Mutating a minibinder against Tol-pal system-associated acyl-CoA thioesterase

The target was the bacterial Tol-pal system-associated acyl-CoA thioesterase.

Target sequence: MRANPHLFPVRIYWEDTDGSGIVYHASYLRFAERARTEVLRAAGFEQWSMLEQTGIAFAVRHCVIDFRRSARLDDQLVVETAVTAIGGASLEMLQAIRRNGDDIVTLLLKLACITRDGRAARMPPRLREVFNAIKGQTASHAAE

Starting binder: GTVTEVLSPDKVGESLTLEFDDPQGALAYRDAIRNDTSAPVTVTDKDGKKQKALLDFAENEIYLEKN

The two are predicted to dock like this:
């Protein structure tokens, strides 16, 4: 396997945390969204350009988020993103937010392809090929 | 909702299912996270209890509507 898993590093700052330095629950959703943006960017898709060229965007329809441990100010986290299922107009992803290999938060997402106006749309073929390639990358950063 | 509850940041062992029932709700979520605003969501906890909630990305809080 030549491909590395997609990893998005996140340093925790005060703005991410409460007065005690513990990361807010909604902050993890923000970290996950940024990681998904970088997955697309690494595959050659920028979300603004995609919307302008195709009229298609992704929207989260369903997310199971599991808060396993707390993260704190100054923590160095990594968001690992995998594509787990691909439909004609939908995409499923698994994201793990980790500290030193330990799961802090996990997210199981179902995303829909939609138009600017929110109508369901088929995934463009080029984008589908990209997600199939990402899904076919099975290597993870094991044992870390 | 007249009473809200903030989900405590130090609470672990929680699992929430967030649902955006229609495309407008999904777009509102994307816009809220992009613009540091808020979006409504339906939340189901690990015990299957369903309630309305607000995802507030300006304050990074999840406000649960208390019944």
């Amino acid at each position: 396997m030549r491909a590395n898993p997609h990893l998005f590093p996140v340093r925790i700052y005060w703005e991410d945390t409460d007065g005690s330095g513990i990361v807010y629950h909604a902050s993890y959703l923000r970290f996950a969204e940024r990681a998904r943006t970088e997955v697309l960017r690494a595959a050659g898709f920028e979300q603004w350009s995609m919307l302008e060229q195709t009229g298609i965007a992704f929207a989260v329809r369903h997310c199971v988020i599991d808060f396993r441990r707390s993260a704190r100010l100054d923590d160095q986290l990594v968001v690992e993103t995998a594509v787990t299922a691909i439909g004609g107009a939908s995409l499923e992803m698994l994201q793990a937010i980790r500290r030193n290999g330990d799961d802090i938060v996990t997210l199981l997402l179902k995303l829909a392809c939609i138009t600017r106006d929110g109508r369901a749309a088929r995934m463009p073929p080029r984008l589908r090929e990209v997600f199939n390639a990402i899904k076919g990358q099975t290597a993870s950063h094991a044992a870390e | 909702g007249t009473v809200t509850e903030v989900l405590s940041p130090d609470k672990v062992g929680e699992s929430l299912t967030l649902e955006f029932d229609d495309p407008q709700g999904a777009l509102a979520y994307r816009d809220a996270i992009r613009n540091d605003t808020s979006a409504p969501v339906t939340v189901t906890d690990k015990d299957g209890k369903k309630q309305k909630a607000l995802l507030d990305f300006a304050e990074n809080e999840i406000y649960l509507e208390k019944n």

Nothing here was measured experimentally; all structures and binding effects were computed.

1. Carrying D36->A/N60->L/E61->F/I62->M, the binder was predicted to bind more weakly than the starting design. In a binder loop, A36 gave up the salt bridge to target R30. On strand 5, L60 packed against the target but could not replace asparagine's hydrogen bonds to target E15 and R30. F61 still touched target Y24, while M62 lost target H25. Stripping polar partners from the arginine plausibly hurt, though no mutation was isolated.

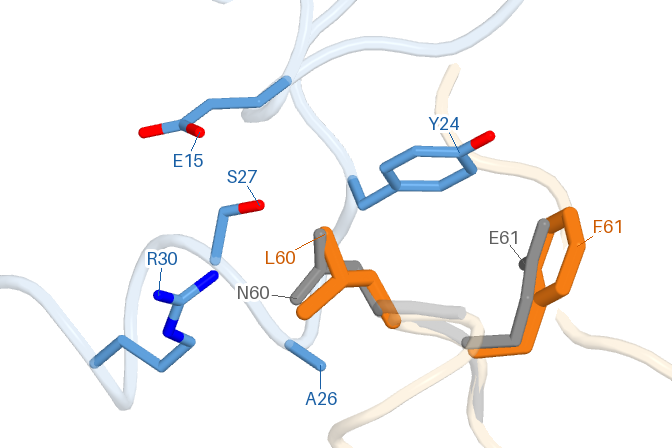
N60->L/E61->F near target E15, Y24, A26, S27 and R30, with old side chains gray, new ones orange and target residues blue. Throughout, dashed lines are the polar contacts of just the one model drawn; the text counts only contacts that most of the models share.

2. The V12->Y mutant was expected to bind about as well as the working design, still the starting sequence, and was not kept. Both side chains at this loop position lay against target R68 and R69. Binder N60 gained a backbone hydrogen bond with target A26, but binder P9 left target D18, I22 and Y24, perhaps an even trade.

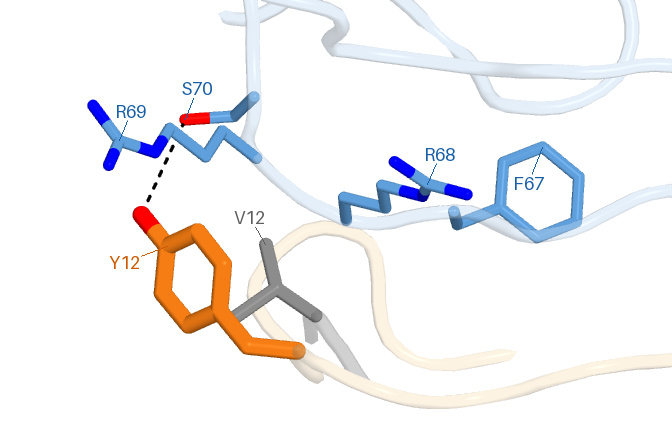
V12->Y beside target F67, R68, R69 and S70.

3. Following F20->Y/P23->S/I62->M, predicted binding was weaker. On binder strand 2, Y20 stayed against target V60 and R61 but lost a backbone hydrogen bond to the latter, and M62 again let go of target H25. In helix 1, S23 reached target I114 and hydrogen-bonded to the target G118 backbone, apparently too little to compensate.

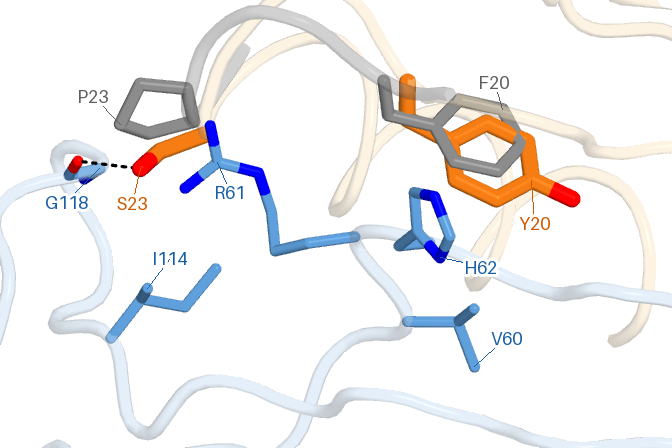
F20->Y/P23->S with target V60, R61, H62, I114 and G118.

4. In the modelled complex, L16->D/D21->I/I33->K reduced affinity. Binder L16 had paired its backbone with target I65 and covered target F67; D16 lost that packing and paired with F67 instead, suggesting that strand 2 had slipped. I21 exchanged a backbone hydrogen bond to target R61 for contact with target H62. A new salt bridge from K33 to target E33 did not rescue the mutant.

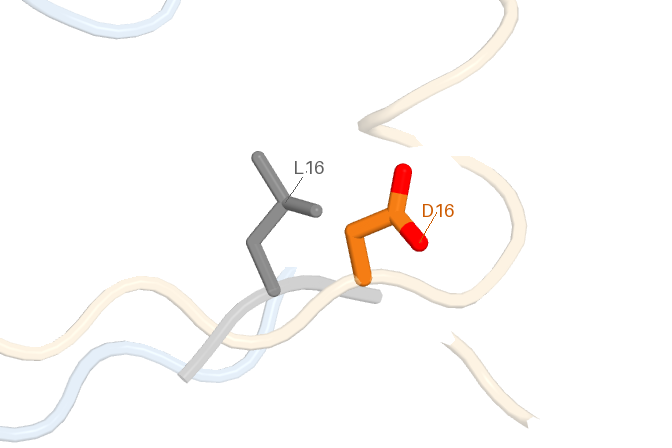
L16->D, with the old binder laid onto the new pose.

5. L18->D/E19->L/F57->T greatly weakened predicted binding, and the binder could not be placed reliably. Binder L18 had rested on target L29, C63 and I65, E19 on target H62, and F57 on target A26, L29 and R30. Putting a charge into that largely hydrophobic patch while removing an aromatic ring was a likely cause.

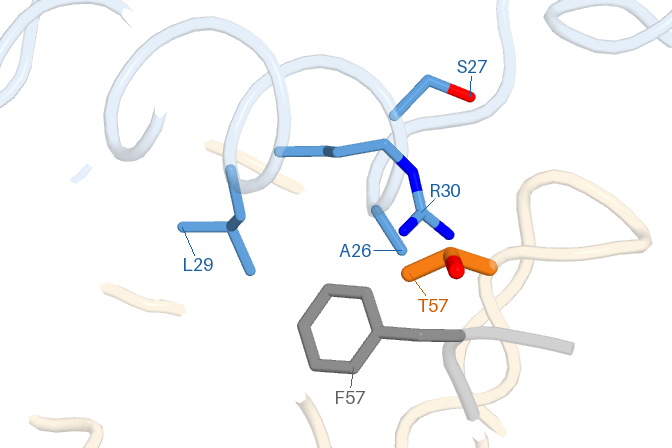
F57->T laid onto the earlier design's pose, near target A26, S27, L29 and R30.

6. With F20->M in place, computed binding was stronger, and this became the working design. Methionine preserved phenylalanine's packing on target V60 and R61 and its backbone hydrogen bonds, while binder A26 gained contact with target R61. A flexible side chain may have let helix 1 settle closer, although the contacts, some of which were lost elsewhere, did not clearly explain the gain.

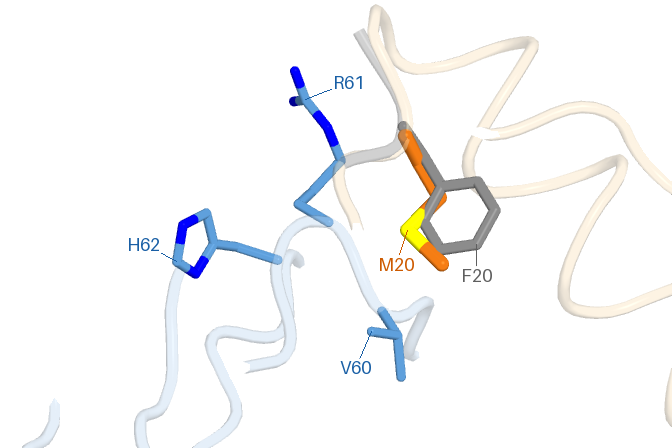
F20->M against target V60, R61 and H62.

7. Carrying P23->F, the binder was predicted to be no different in affinity, so proline stayed. At this helix 1 position, proline touched target I114 and G118, and phenylalanine extended to target R61, A112, R119 and A120 as well. The contacts did not explain why the broader footprint brought no benefit.

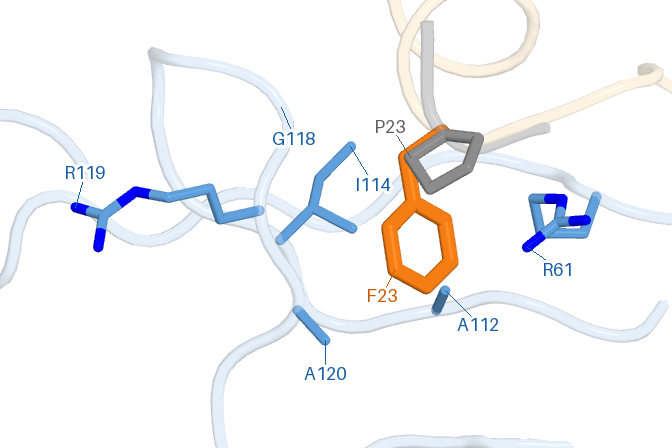
P23->F among target R61, A112, I114, G118, R119 and A120.

8. The L27->Y mutant was expected to bind far less tightly than the working design. Leucine in helix 1 had simply leaned on target I114. Tyrosine also reached target T115, R116 and G118, hydrogen-bonding to the T115 and R116 backbones. Meanwhile, binder P9, D10 and A26 lost target D18, I22 and R61, respectively, so accommodating the ring may have displaced other parts of the binder.

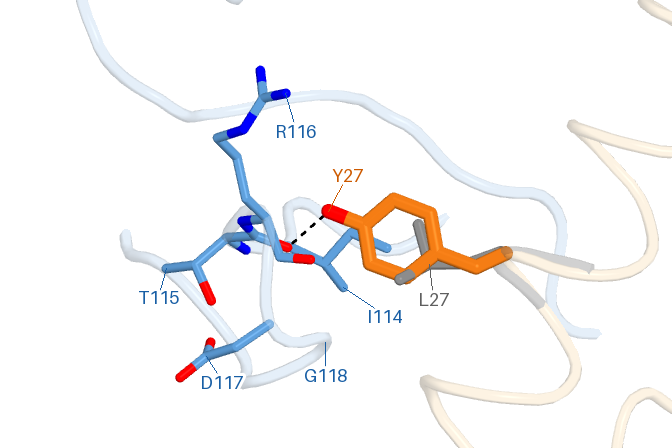
L27->Y beside target I114, T115, R116, D117 and G118.

9. Following S8->Y/D10->M/L18->D/E61->Y, predicted binding was much weaker, with no dependable model of the complex. Binder S8, D10 and E61 had contacted target H25, I22 and Y24, respectively. L18->D, shared with mutant 5, was the main suspect, since burying a carboxylate against target L29 and I65 should be costly, but it was never tested alone.

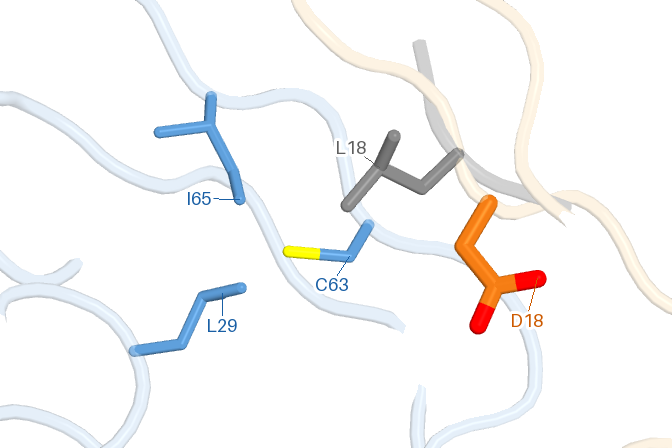
L18->D with target L29, C63 and I65.

10. For the modelled complex, T2->K/E59->T/E61->R enhanced affinity, and all three mutations entered the working design. Binder position 2 made no lasting contact, and position 59 only grazed target Y24, before and after. On strand 5, R61 kept the packing on that tyrosine and added a hydrogen bond, making it the likeliest contributor. Elsewhere, binder L7 reached target F67 and binder R30 reached target A57.

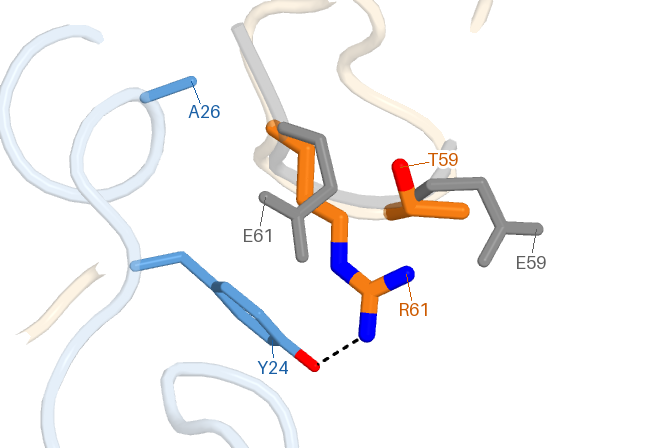
E59->T/E61->R near target Y24 and A26.

11. L27->F weakened predicted binding. The ring kept target I114 and added target R116 and G118, but binder P23 lost target I114 and binder R30 lost target A57. As with tyrosine, local gains came with losses elsewhere, suggesting that this helix position had room for leucine but fitted aromatic rings poorly.

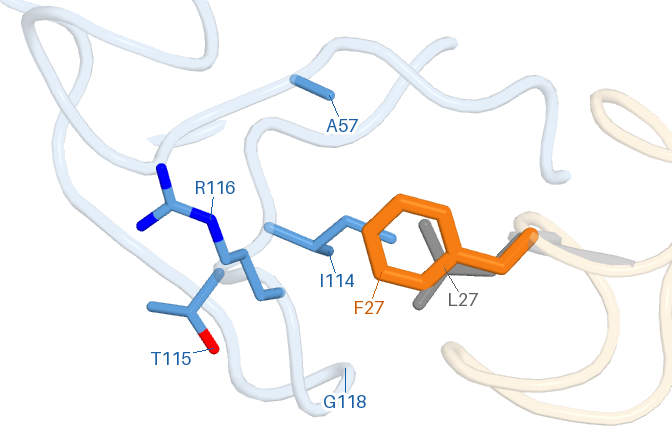
L27->F with target A57, I114, T115, R116 and G118.

12. With S8->E/K11->E/V12->G/P23->F in place, computed binding was stronger, and the set was carried forward. F23 again spread over the surface around target I114 and A120. In the binder loop, position 8 still only brushed target H25, E11 lost the backbone hydrogen bond to that histidine, and G12 shed valine's packing on target R68, R69 and S70. However, binder P9 gained target D18 and V23, and D10 made a backbone hydrogen bond to target S70. Because P23->F alone had been neutral earlier, the more flexible, acidic loop near the target arginines probably contributed.

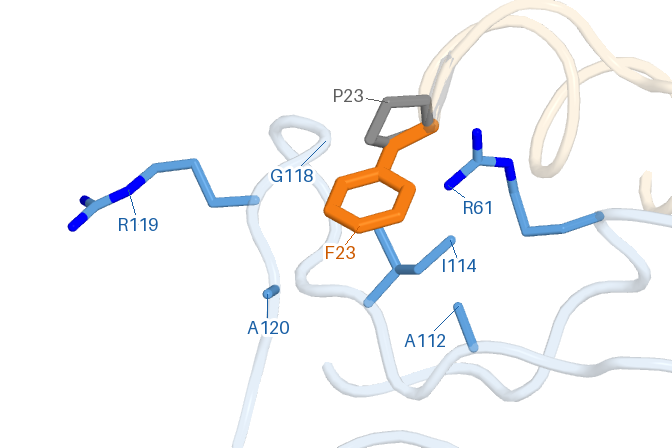
P23->F surrounded by target R61, A112, I114, G118, R119 and A120.

13. Carrying G12->Y/F23->A/A26->Y, the binder was predicted to be weaker than the working design. Y12 hydrogen-bonded to target Y28 and the target V23 backbone, and Y26 extended from helix 1 to target A112 and I114. Yet A23 retained only target G118, and binder P9 lost target D18, I22 and V23. The new rings apparently could not repay that lost packing.

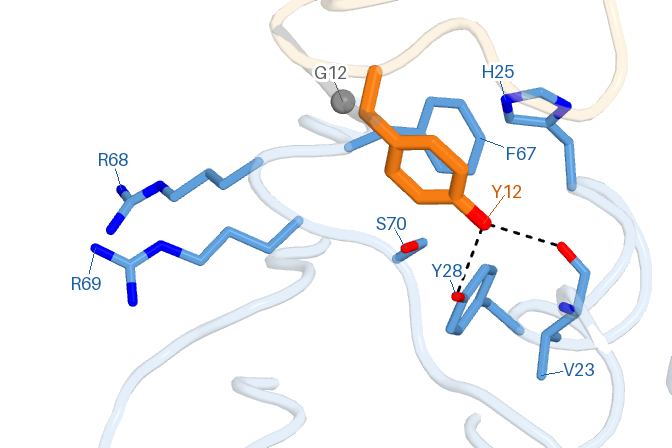
G12->Y near target V23, H25, Y28 and F67 through S70.

14. The E11->K/E14->K/L16->S/I33->L mutant was expected to bind far less tightly. Neither lysine held on to the target, so binder E14's hydrogen bonds to target H25 and F67 disappeared. S16 lost leucine's pairing with target I65 and packing on target F67, while L33 still met target E33. Strand 2 seemed to peel away, perhaps through lost hydrophobic cover and repulsion from target R68 and R69.

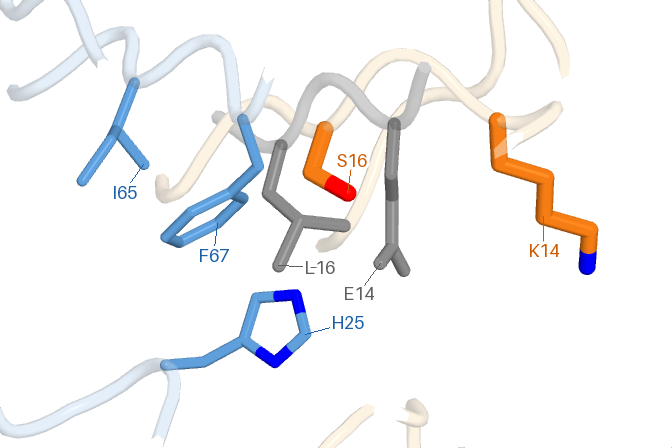
E14->K/L16->S beside target H25, I65 and F67.

15. Following V3->I/G25->S/Q51->S, predicted binding was about as strong as before, and the working design stayed unchanged. These binder positions, in a loop, helix 1 and strand 4, made no persistent target contact with either side chain, which fitted the neutral result.

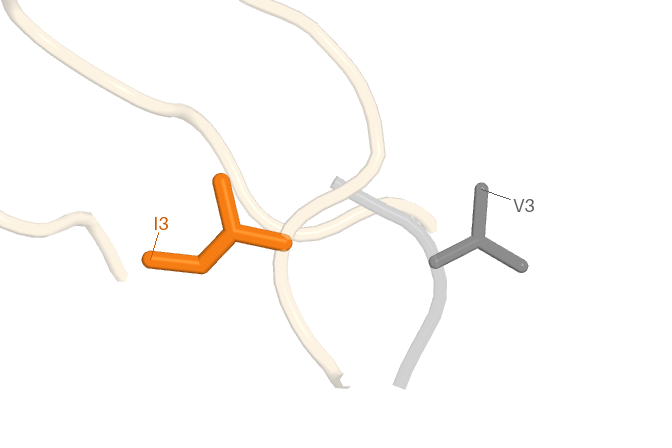
V3->I, with the old binder laid onto the new pose.

16. For the binder with its target, E14->N/F23->V/R34->I/F57->D sharply reduced computed affinity and left no trustworthy pose. Binder E14 had hydrogen-bonded to target H25, whereas R34 had only skimmed target W48. Losing both the F23 ring on target I114 and the F57 ring on target L29 plausibly mattered most, though the effects could not be separated.

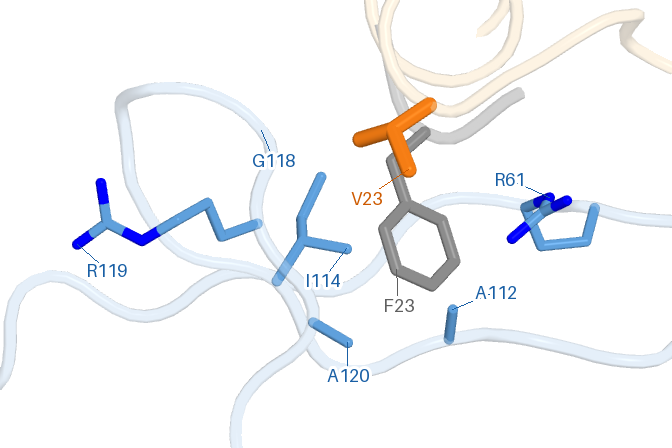
F23->V with target R61, A112, I114, G118, R119 and A120.

17. R61->E weakened predicted binding. The restored glutamate still lay against target Y24 but made no hydrogen bond to it, and neighboring binder N60 lost its packing on target A26 and S27. This reversion isolated a benefit of the arginine from mutant 10, whose long, hydrogen-donating side chain may have steadied strand 5.

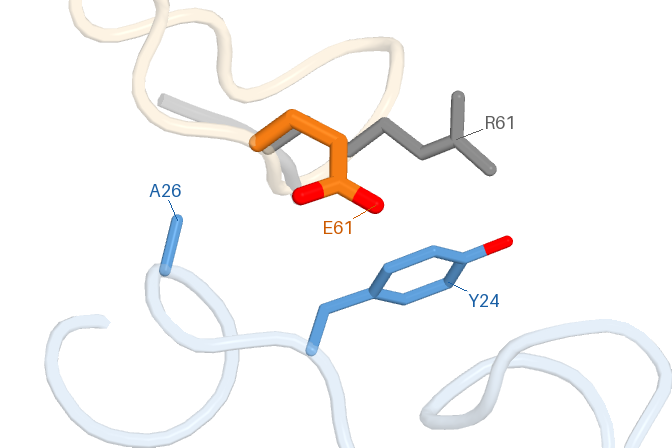
R61->E near target Y24 and A26.

18. With G13->W/D22->E/R61->Y in place, modelled binding was far weaker. Binder G13 had paired with the backbone of target F67 and R68, which tryptophan only grazed. Y61 lost the hydrogen bond to target Y24, although loop residue E22 gained a backbone hydrogen bond to target R61. Binder L18 also left target L29, suggesting that bulk at position 13 disturbed much of strand 2.

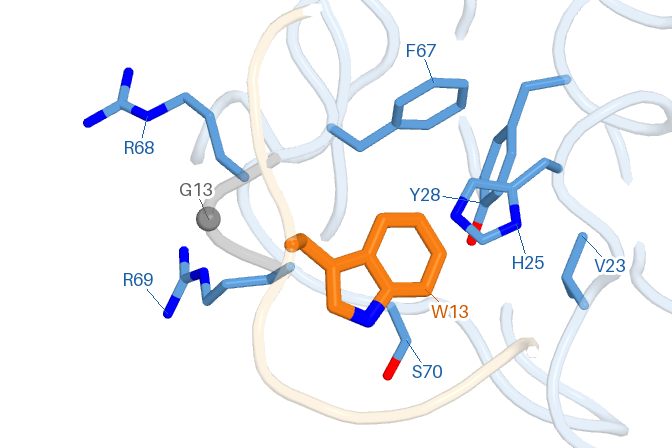
G13->W among target V23, H25, Y28 and F67 through S70.

The best design overall was mutant 12, which carried T2->K/S8->E/K11->E/V12->G/F20->M/P23->F/E59->T/E61->R. It was predicted to bind far better than the start, with a confidently modelled interface.

Final binder: GKVTEVLEPDEGGESLTLEMDDFQGALAYRDAIRNDTSAPVTVTDKDGKKQKALLDFATNRIYLEKN

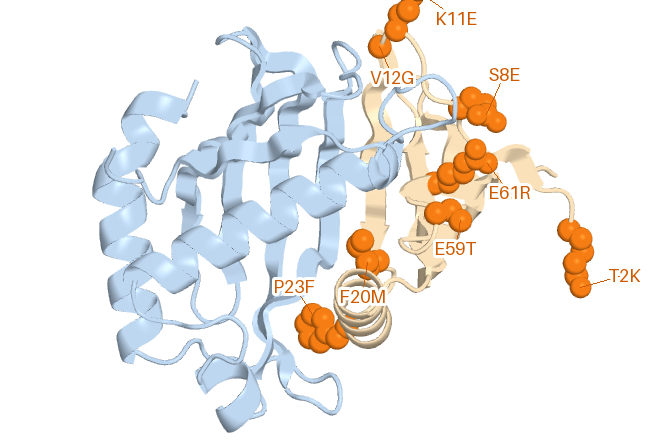
The final complex, with the target pale blue, the binder pale orange and side chains that differ from the start as orange spheres.

The predictions favored a binder whose strand 2, positions 13 to 20, paired with the target backbone between R61 and R68. That strand did best with a small G13, a hydrogen-bonding E14, and hydrophobic L16 and L18 over target F67, I65 and L29. Methionine outperformed phenylalanine at binder position 20. Around the strand, the favored binder placed L27 and F23 on target I114, F57 on target L29, polar D36 and N60 at target R30, and an arginine at position 61 against target Y24. An acidic, flexible loop around binder P9 completed the interface.

Single mutations supported binder M20, L27 and R61 directly; the other preferences rested on combined changes. The predictions disfavored aromatic rings at binder position 27, as well as mutants with bulk at 13, lysine at 14, or polar residues at 16, 18 or 57. Extra local contacts generally did not help when the binder lost its hold elsewhere.